# A minibinder for the arginine-bearing face of a TIGR02646 family protein

An arginine on a target loop, with a second arginine directly beside it, was the most distinctive residue of this site. The target was a bacterial TIGR02646 family protein, and the binder was a 63-residue minibinder.

Target sequence: MRRINKKQGTEPQELISWKRTNPRGIYADLTEIERKAIRHQCTTEQFYICAYCGKAISGSDSDTMNEHVEARRIAPNRSLDLGNIVASCNTSNQCDDSHASQVLPLTPLMPECETELNYSLSGRVSGTTERANIAIKVLNLGDTERNNRSLVIARNQTGSF

Starting binder: NEKEEKDTVLSNFHEELSFKISEKYGIRRDKVDLMLGDFIKELRKNASLKEAIKIKEEILNAV

Predicted complex (target, then binder):
Amino acid sequence: MRRINKKQGTEPQELISWKRTNPRGIYADLTEIERKAIRHQCTTEQFYICAYCGKAISGSDSDTMNEHVEARRIAPNRSLDLGNIVASCNTSNQCDDSHASQVLPLTPLMPECETELNYSLSGRVSGTTERANIAIKVLNLGDTERNNRSLVIARNQTGSF
Amino acid sequence: NEKEEKDTVLSNFHEELSFKISEKYGIRRDKVDLMLGDFIKELRKNASLKEAIKIKEEILNAV
Repeated sequence: MRRINKKQGTEPQELISWKRTNPRGIYADLTEIERKAIRHQCTTEQFYICAYCGKAISGSDSDTMNEHVEARRIAPNRSLDLGNIVASCNTSNQCDDSHASQVLPLTPLMPECETELNYSLSGRVSGTTERANIAIKVLNLGDTERNNRSLVIARNQTGSF
Repeated sequence: NEKEEKDTVLSNFHEELSFKISEKYGIRRDKVDLMLGDFIKELRKNASLKEAIKIKEEILNAV
């Protein structure tokens, strides 16, 4: 999990236009046009890596999901808040798929995700806090060394920030 | 208020149904969510709160 700095007031033009004609709309009302624009913007903000496991993603619907960090069921008023949406891989039983509608107590929107998660040289993740360990379980990040290896590789490639 | 409660029920139904269909048929959840959009919109427009709760329970139990 790597911290994502969301830029305020930056939305894809497709979403801006849609909101103007749909002032009471929610995420579920979006067409593929707006969903694709959100996915692409989140993916580029994240340098083409999954917000949770650091696996390479393209922003296409074949490998990338629009992930609500606070699930829509928990925070329905944030369903169109880009500050609450990240790009996740679609790996089964991991990241977006494992998160589902659960509470996520440590998130990539929090600076503490960089200090409360430790990575071994093999890419195995562990938490220094109870909330970090809960987040590993909710996202299923600790079950495979292979997935965490992608995050270690991504850090080495972008280690200068 | 009854309108706000209905909107919550239908939003939860949309998510839960999308998850169940995605798990059952292996279709990615975002695509199922999109496919169900018109159905949920029609329920929001046409169903009462009592009808929405009943439809939610019946369909979720059937899937």

All structures and effects below were predicted, not measured, and real binding may differ. Each round mutated the current lead, the best binder up to that point, and was judged against it.

At the outset, Glu15 on binder helix 1 paired with the target's loop arginine, Arg72. On binder helix 2, Asp33 bridged target Arg35 and Arg72, while Leu34 rested against target Thr31, Glu32 and Arg35.

## Helix 1 and the turn into helix 2

In round 1, N12Q was a predicted loss for binding. Binder Asn12, on helix 1, had only grazed target Arg73, yet with glutamine the model could not place the binder reliably. So faint a contact did not explain the result.

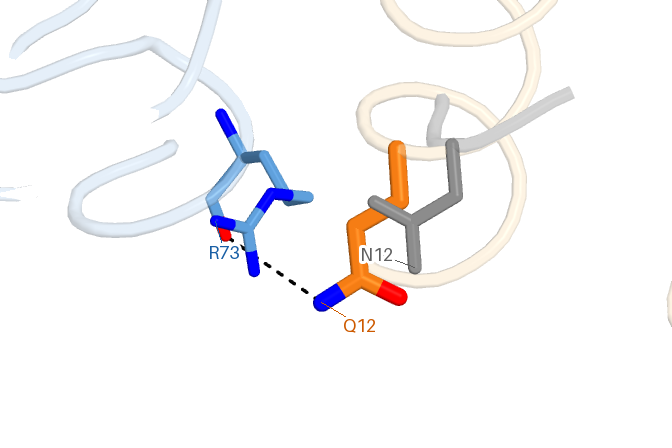
N12Q near target Arg73, with the old side chain in gray, the new one in orange and target residues in blue. These views use one predicted model apiece and draw its polar contacts as dashes; the discussion ignores those that don't recur across predictions.

Round 2 tried R29K, which lowered the modelled affinity. Binder Arg29, at the start of helix 2, had formed salt bridges with target Asp96 and Asp97. Lysine preserved the charge but gave no dependable pose, suggesting that a positive charge here was not enough to hold the interface.

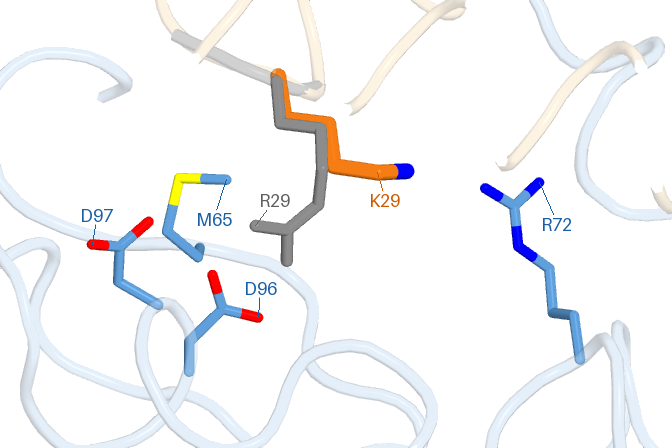
R29K overlaid on the earlier pose, with target Met65, Arg72, Asp96 and Asp97.

H14F/R28L/D30V, in round 3, was predicted to weaken binding. Binder His14 had brushed target Ala28, and binder Asp30 had lain against target Met65. The binder's loop residue Arg28 had hydrogen-bonded to the backbone of target Asp61 and Thr64. Three polar side chains became hydrophobic at once and the pose became uncertain, so no single mutation could be blamed.

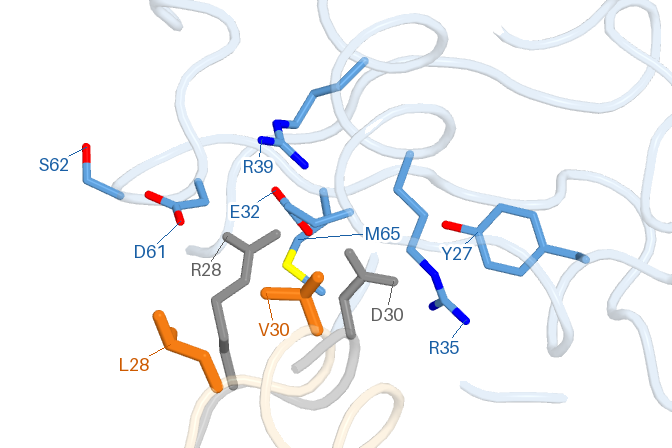
R28L and D30V overlaid on the earlier pose, with target residues including Tyr27, Arg35, Asp61 and Met65.

Round 4 gave D7E/E16D/R28H, likely a far better binder than the current lead. On binder helix 1, position 7 made no lasting contact before or after, while Asp16 gained a salt bridge to target Arg73 that Glu16 had lacked. Binder His28 packed against target Asp61 and Met65 and kept the hydrogen bond to the Thr64 backbone, without the old arginine's like-charge approach to target Arg39. Binder Asp30 also settled against target Tyr27 and Arg35.

The added ion pair and the relief of repulsion were both plausible causes, but neither was tested alone. All three mutations were carried forward.

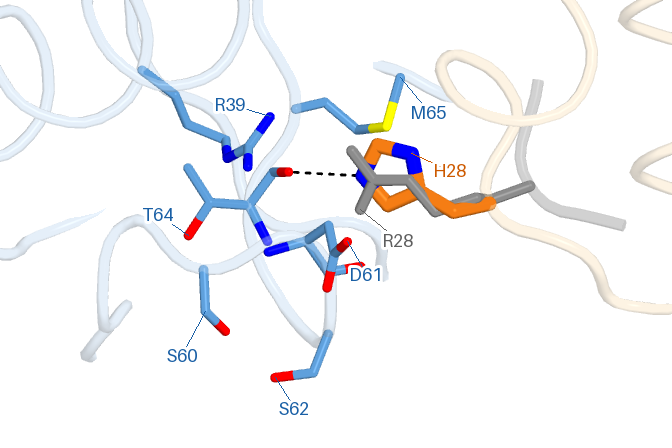
R28H with target residues including Arg39, Asp61, Thr64 and Met65.

## The first turns of helix 2

With D30R in round 5, predicted engagement with the target faded sharply. Binder Asp30 had hydrogen-bonded to target Tyr27 and paired with target Arg35. Arginine left no convincing pose, probably because it put a long, positive side chain where an acid had met a base.

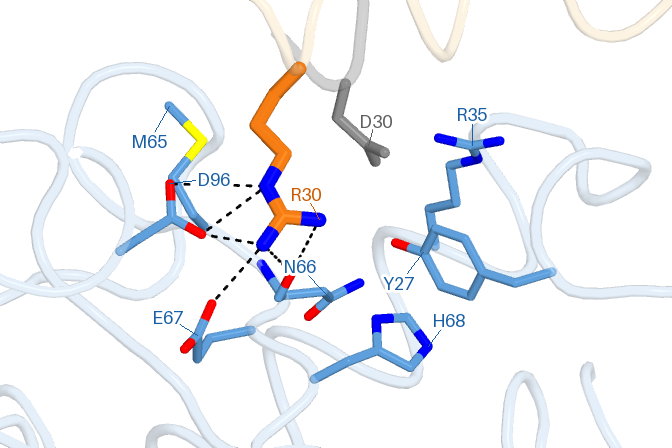
D30R with target residues including Tyr27, Arg35 and Met65.

K31T, in round 6, looked like a non-event for predicted binding. Binder Lys31 had packed against target Asp61 and formed a salt bridge with it. Threonine hardly reached that residue, although binder Asp30 picked up contact with target Met65. The salt bridge seemed dispensable, and the lead stayed as it was.

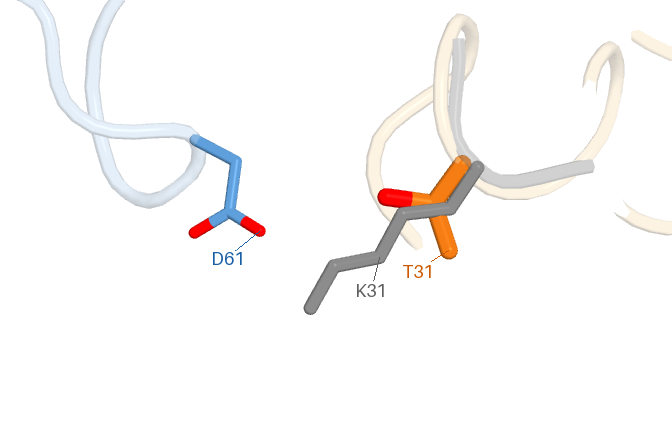
K31T beside target Asp61.

Round 7 introduced D33W, which greatly lowered the computed affinity. Binder Asp33 had sat between target Arg35 and Arg72, pairing with both. Tryptophan offered bulk and no negative charge, a likely reason why the model found no reliable way to dock the variant.

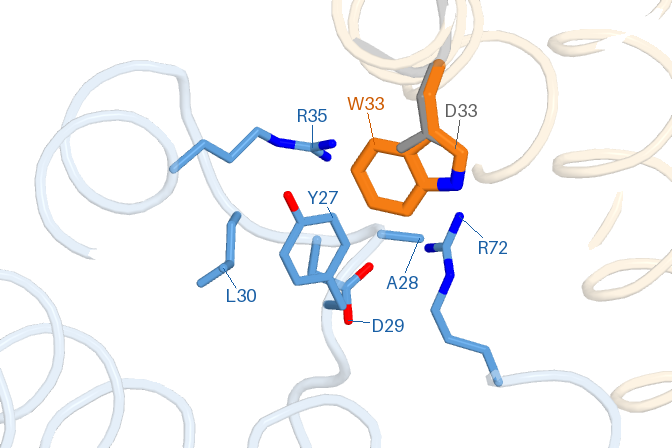
D33W overlaid on the earlier pose, with target residues including Ala28, Arg35 and Arg72.

In round 8, K31A was predicted to weaken binding severely. Binder Lys31 had contacted target Asp61, and with alanine the whole pose was in doubt. Losing the salt bridge could not be the full reason, since threonine had lost it at no apparent cost. The contacts left this difference unexplained.

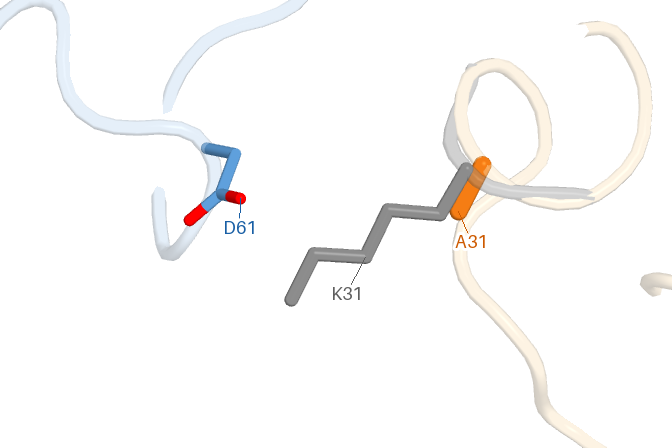
K31A beside target Asp61.

D30Y/D33Q/L34R, in round 9, was likely a much poorer binder than the current lead. It removed both helix 2 acids that paired with target Arg35. It also replaced binder Leu34, which had packed on target Thr31, Glu32 and Arg35, with a positive residue. No trustworthy pose emerged. A charge mismatch around Arg35 was a reasonable inference, though the three effects could not be separated.

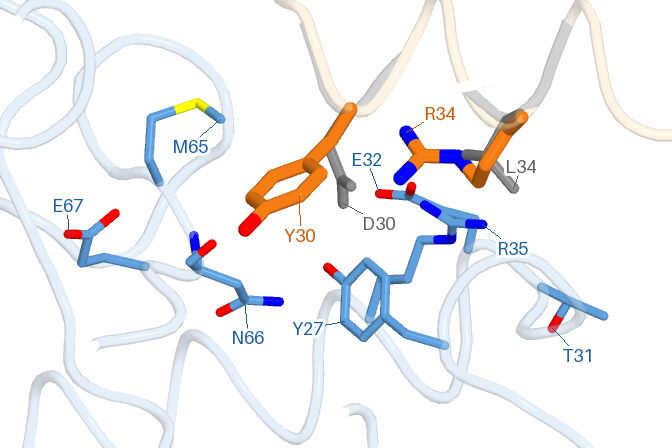
D30Y and L34R overlaid on the earlier pose, with target residues including Tyr27, Thr31, Glu32 and Arg35.

With D33E in round 10, modelled engagement intensified. Binder Glu33 kept the salt bridges to target Arg35 and Arg72 and now packed against target Ala28. Elsewhere, binder Asn12 gained a hydrogen bond and binder Glu15 a salt bridge, both to target Arg73. The extra methylene may have let the acid reach its partners while helix 1 seated more closely. This variant became the lead.

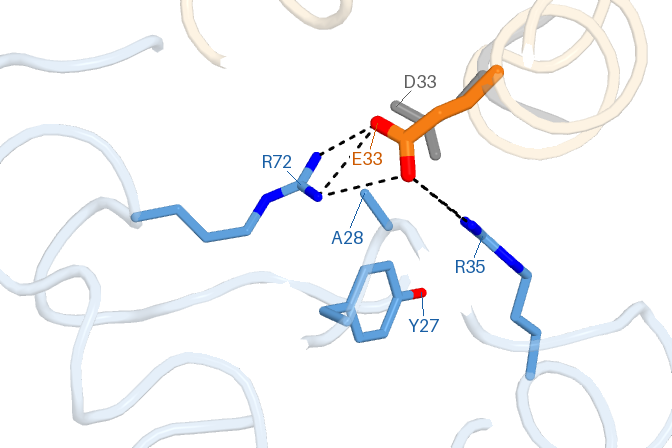
D33E with target Tyr27, Ala28, Arg35 and Arg72.

E33R, in round 11, was a heavy loss for predicted binding. Where binder Glu33 had linked target Arg35 and Arg72, the variant placed a third arginine, and it had no reliable pose. Repulsion among like charges was the natural reading.

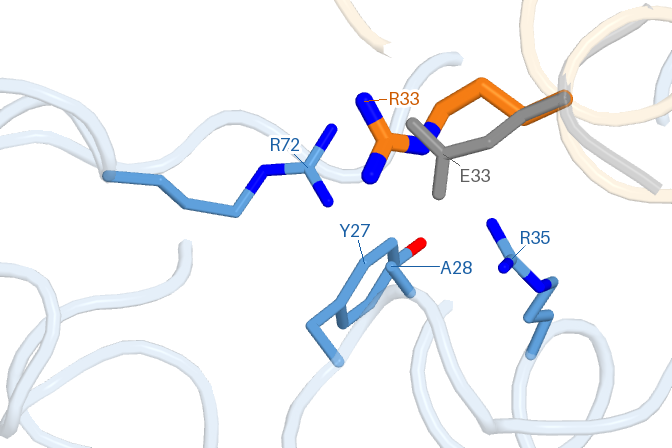
E33R overlaid on the earlier pose, with target Tyr27, Ala28, Arg35 and Arg72.

Round 12 combined H28R/D30E/E33D, which lowered the modelled affinity steeply. Binder Arg28 contacted target Asp61 but lacked the histidine's contacts with Thr64 and Met65. Binder Glu30 kept its links to target Tyr27 and Arg35 and also reached Met65. Binder Asp33 held both salt bridges but no longer touched target Ala28, and the Arg73 bonds gained in round 10 disappeared.

Undoing D33E probably contributed, but the shares of the three mutations were unknown. Keeping every helix 2 acid was evidently not sufficient.

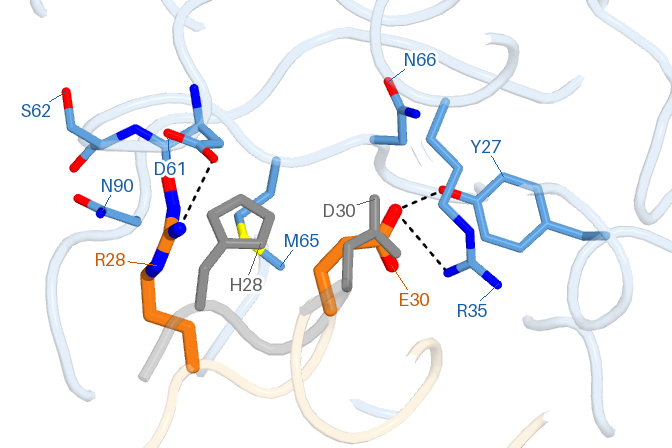
D30E and H28R with target residues including Tyr27, Arg35, Asp61 and Met65.

## Either end of helix 2

In round 13, S48T was predicted to leave binding essentially unchanged. Binder position 48 lay in a loop beyond helix 2, and neither serine nor threonine made a lasting contact with the target. The mutation was not kept.

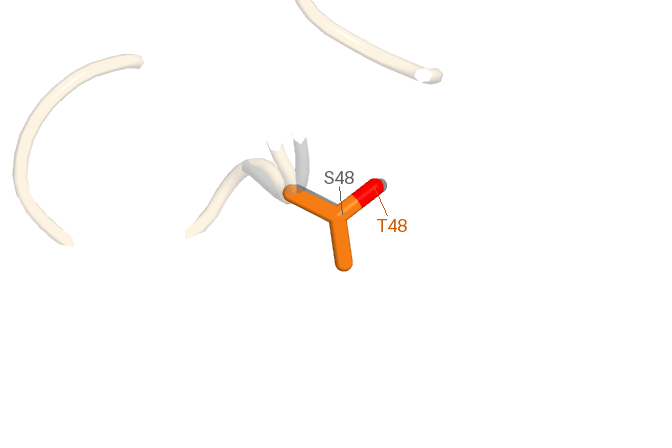
S48T, with no target residue close enough to be drawn.

R29L, in round 14, gave what was likely a better binder than the current lead. Binder Arg29 had packed on target Met65 and paired with target Asp96, whereas leucine only skimmed target Arg72. The binder shifted, and its Glu4 and Glu7 formed salt bridges with target Arg24. In exchange, binder Asn12 left target Arg73 and binder Glu15 stopped packing on Arg72.

The gain seemed to come from the new placement more than from any contact of the leucine. Lysine's earlier result showed that simply removing the arginine was not enough. R29L was carried forward.

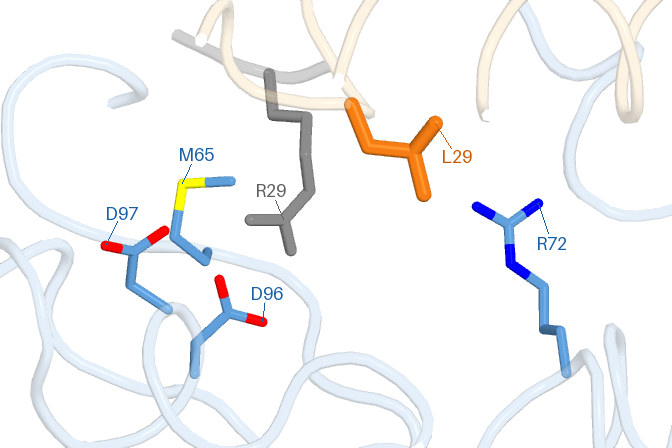
R29L with target Met65, Arg72, Asp96 and Asp97.

## Both helices along the target's arginines

With E15D in round 15, predicted engagement remained steady. Like binder Glu15, the aspartate packed on target Ile26 and Ala28 and paired with Arg72 and Arg73, although binder His28 lost touch with target Met65. Either acid appeared to fit here, and the lead retained glutamate.

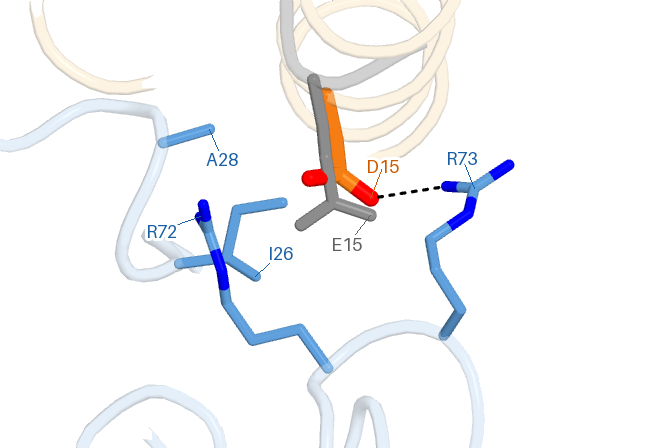
E15D with target Ile26, Ala28, Arg72 and Arg73.

E33M, in round 16, was a large predicted loss for binding. Binder Glu33 had packed on target Ala28 and Arg35 while pairing with Arg35 and Arg72. Methionine offered similar length without the charge, and the model could not settle on a pose. A flexible hydrophobic chain apparently could not stand in for the acid.

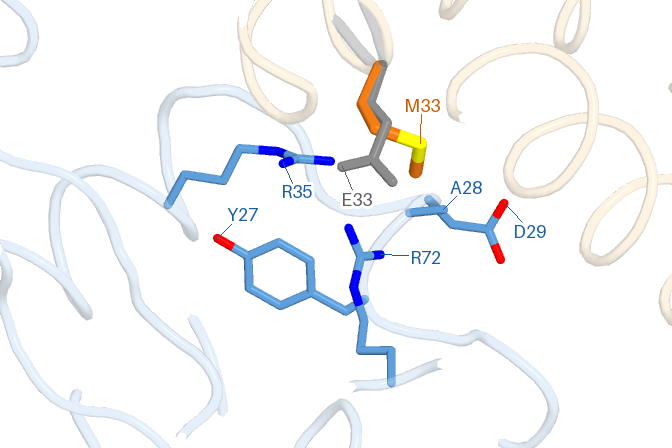
E33M overlaid on the earlier pose, with target residues including Ala28, Arg35 and Arg72.

Round 17 tried S11R, which cut the computed affinity sharply. Binder Ser11, on helix 1, had packed on target Ile26 and hydrogen-bonded to target Asp29. Arginine kept the Ile26 contact but bonded to the backbone of target Arg24 instead. Binder Glu7 lost its salt bridge to Arg24, and binder His14 lost its hydrogen bonds to target Ala28 and Asp29. The large, positive side chain probably disturbed a close-fitting polar network.

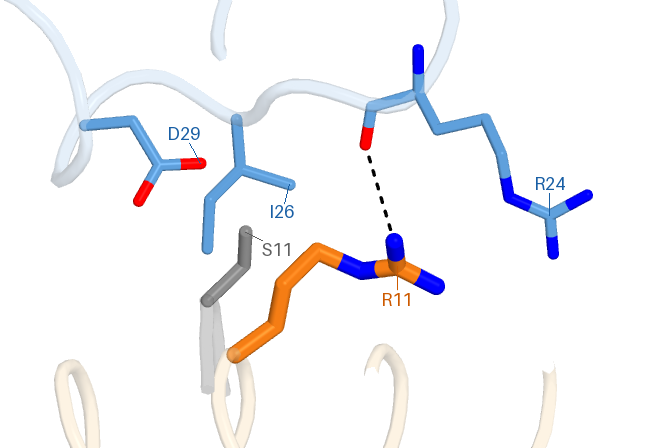
S11R with target Arg24, Ile26 and Asp29.

In round 18, E33Q was predicted to weaken binding greatly. Binder Gln33 still packed on target Ala28, but its links to target Arg35 and Arg72 were hydrogen bonds in place of salt bridges. Binder Glu15 also lost its salt bridges to Arg72 and Arg73, and new contacts from binder His28, Leu29 and Asp30 did not compensate. Glutamine has nearly the shape of glutamate, so this was the clearest sign that the charge itself mattered.

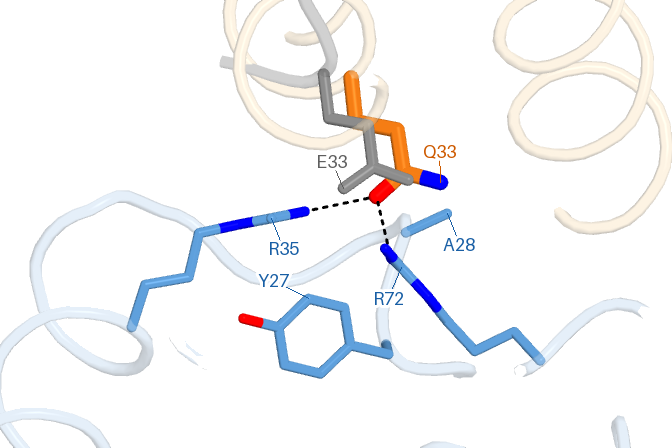
E33Q with target Tyr27, Ala28, Arg35 and Arg72.

E4S, in round 19, was likely on par with the current lead as a binder. Binder Glu4, near the start of helix 1, had both packed on and paired with target Arg24. Serine kept only the packing. That salt bridge seemed optional, perhaps because binder Glu7 paired with the same arginine. The mutation was not adopted.

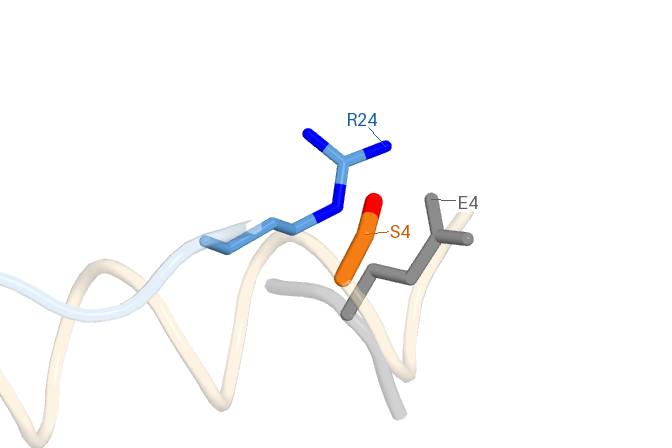
E4S beside target Arg24.

## What the target wants from a binder

The best design overall was the round 14 lead, carrying D7E/E16D/R28H/R29L/D33E. It had a confidently modelled interface and was predicted to bind far better than the starting binder.

Final binder: NEKEEKETVLSNFHEDLSFKISEKYGIHLDKVELMLGDFIKELRKNASLKEAIKIKEEILNAV

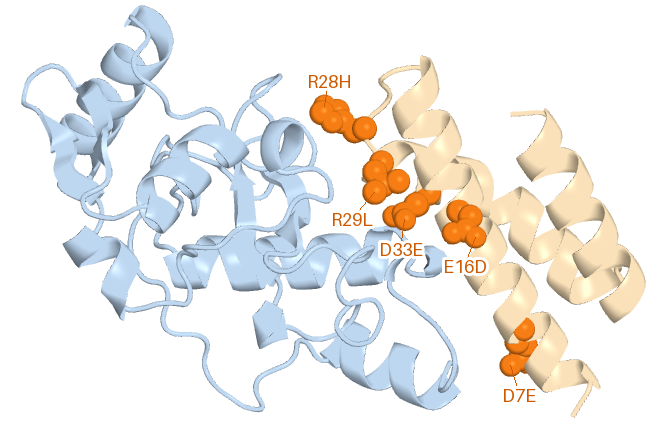
The whole final complex, with the target in pale blue, the binder in pale orange and side chains that differ from the start as orange spheres.

Above all, the predictions favored acids facing the target's arginines. Binder position 33, between target Arg35 and Arg72, needed a negative charge, with glutamate ahead of aspartate. Binder Asp30 paired with target Arg35, either acid at binder position 15 served target Arg72 and Arg73, and binder Asp16 added to the hold on Arg73. Binder Glu7 and the more dispensable Glu4 met target Arg24.

Around these charges, the predictions favored the small, polar Ser11 in the binder beside target Ile26 and Asp29, and leucine over arginine or lysine at binder position 29. Binder His14 bonded to target Ala28 and Asp29, His28 packed on target Met65, and Leu34 packed on the target helix around Glu32, but none of the three was tested alone. Binder Phe19, against target Arg72 and Arg73, and binder Arg44, paired with target Asp29, were never varied.

The predictions argued against arginine at binder positions 11, 30 and 33, and against uncharged side chains at 33, even one shaped like glutamate. They also disfavored glutamine at binder position 12 and alanine at 31, for reasons the contacts did not reveal.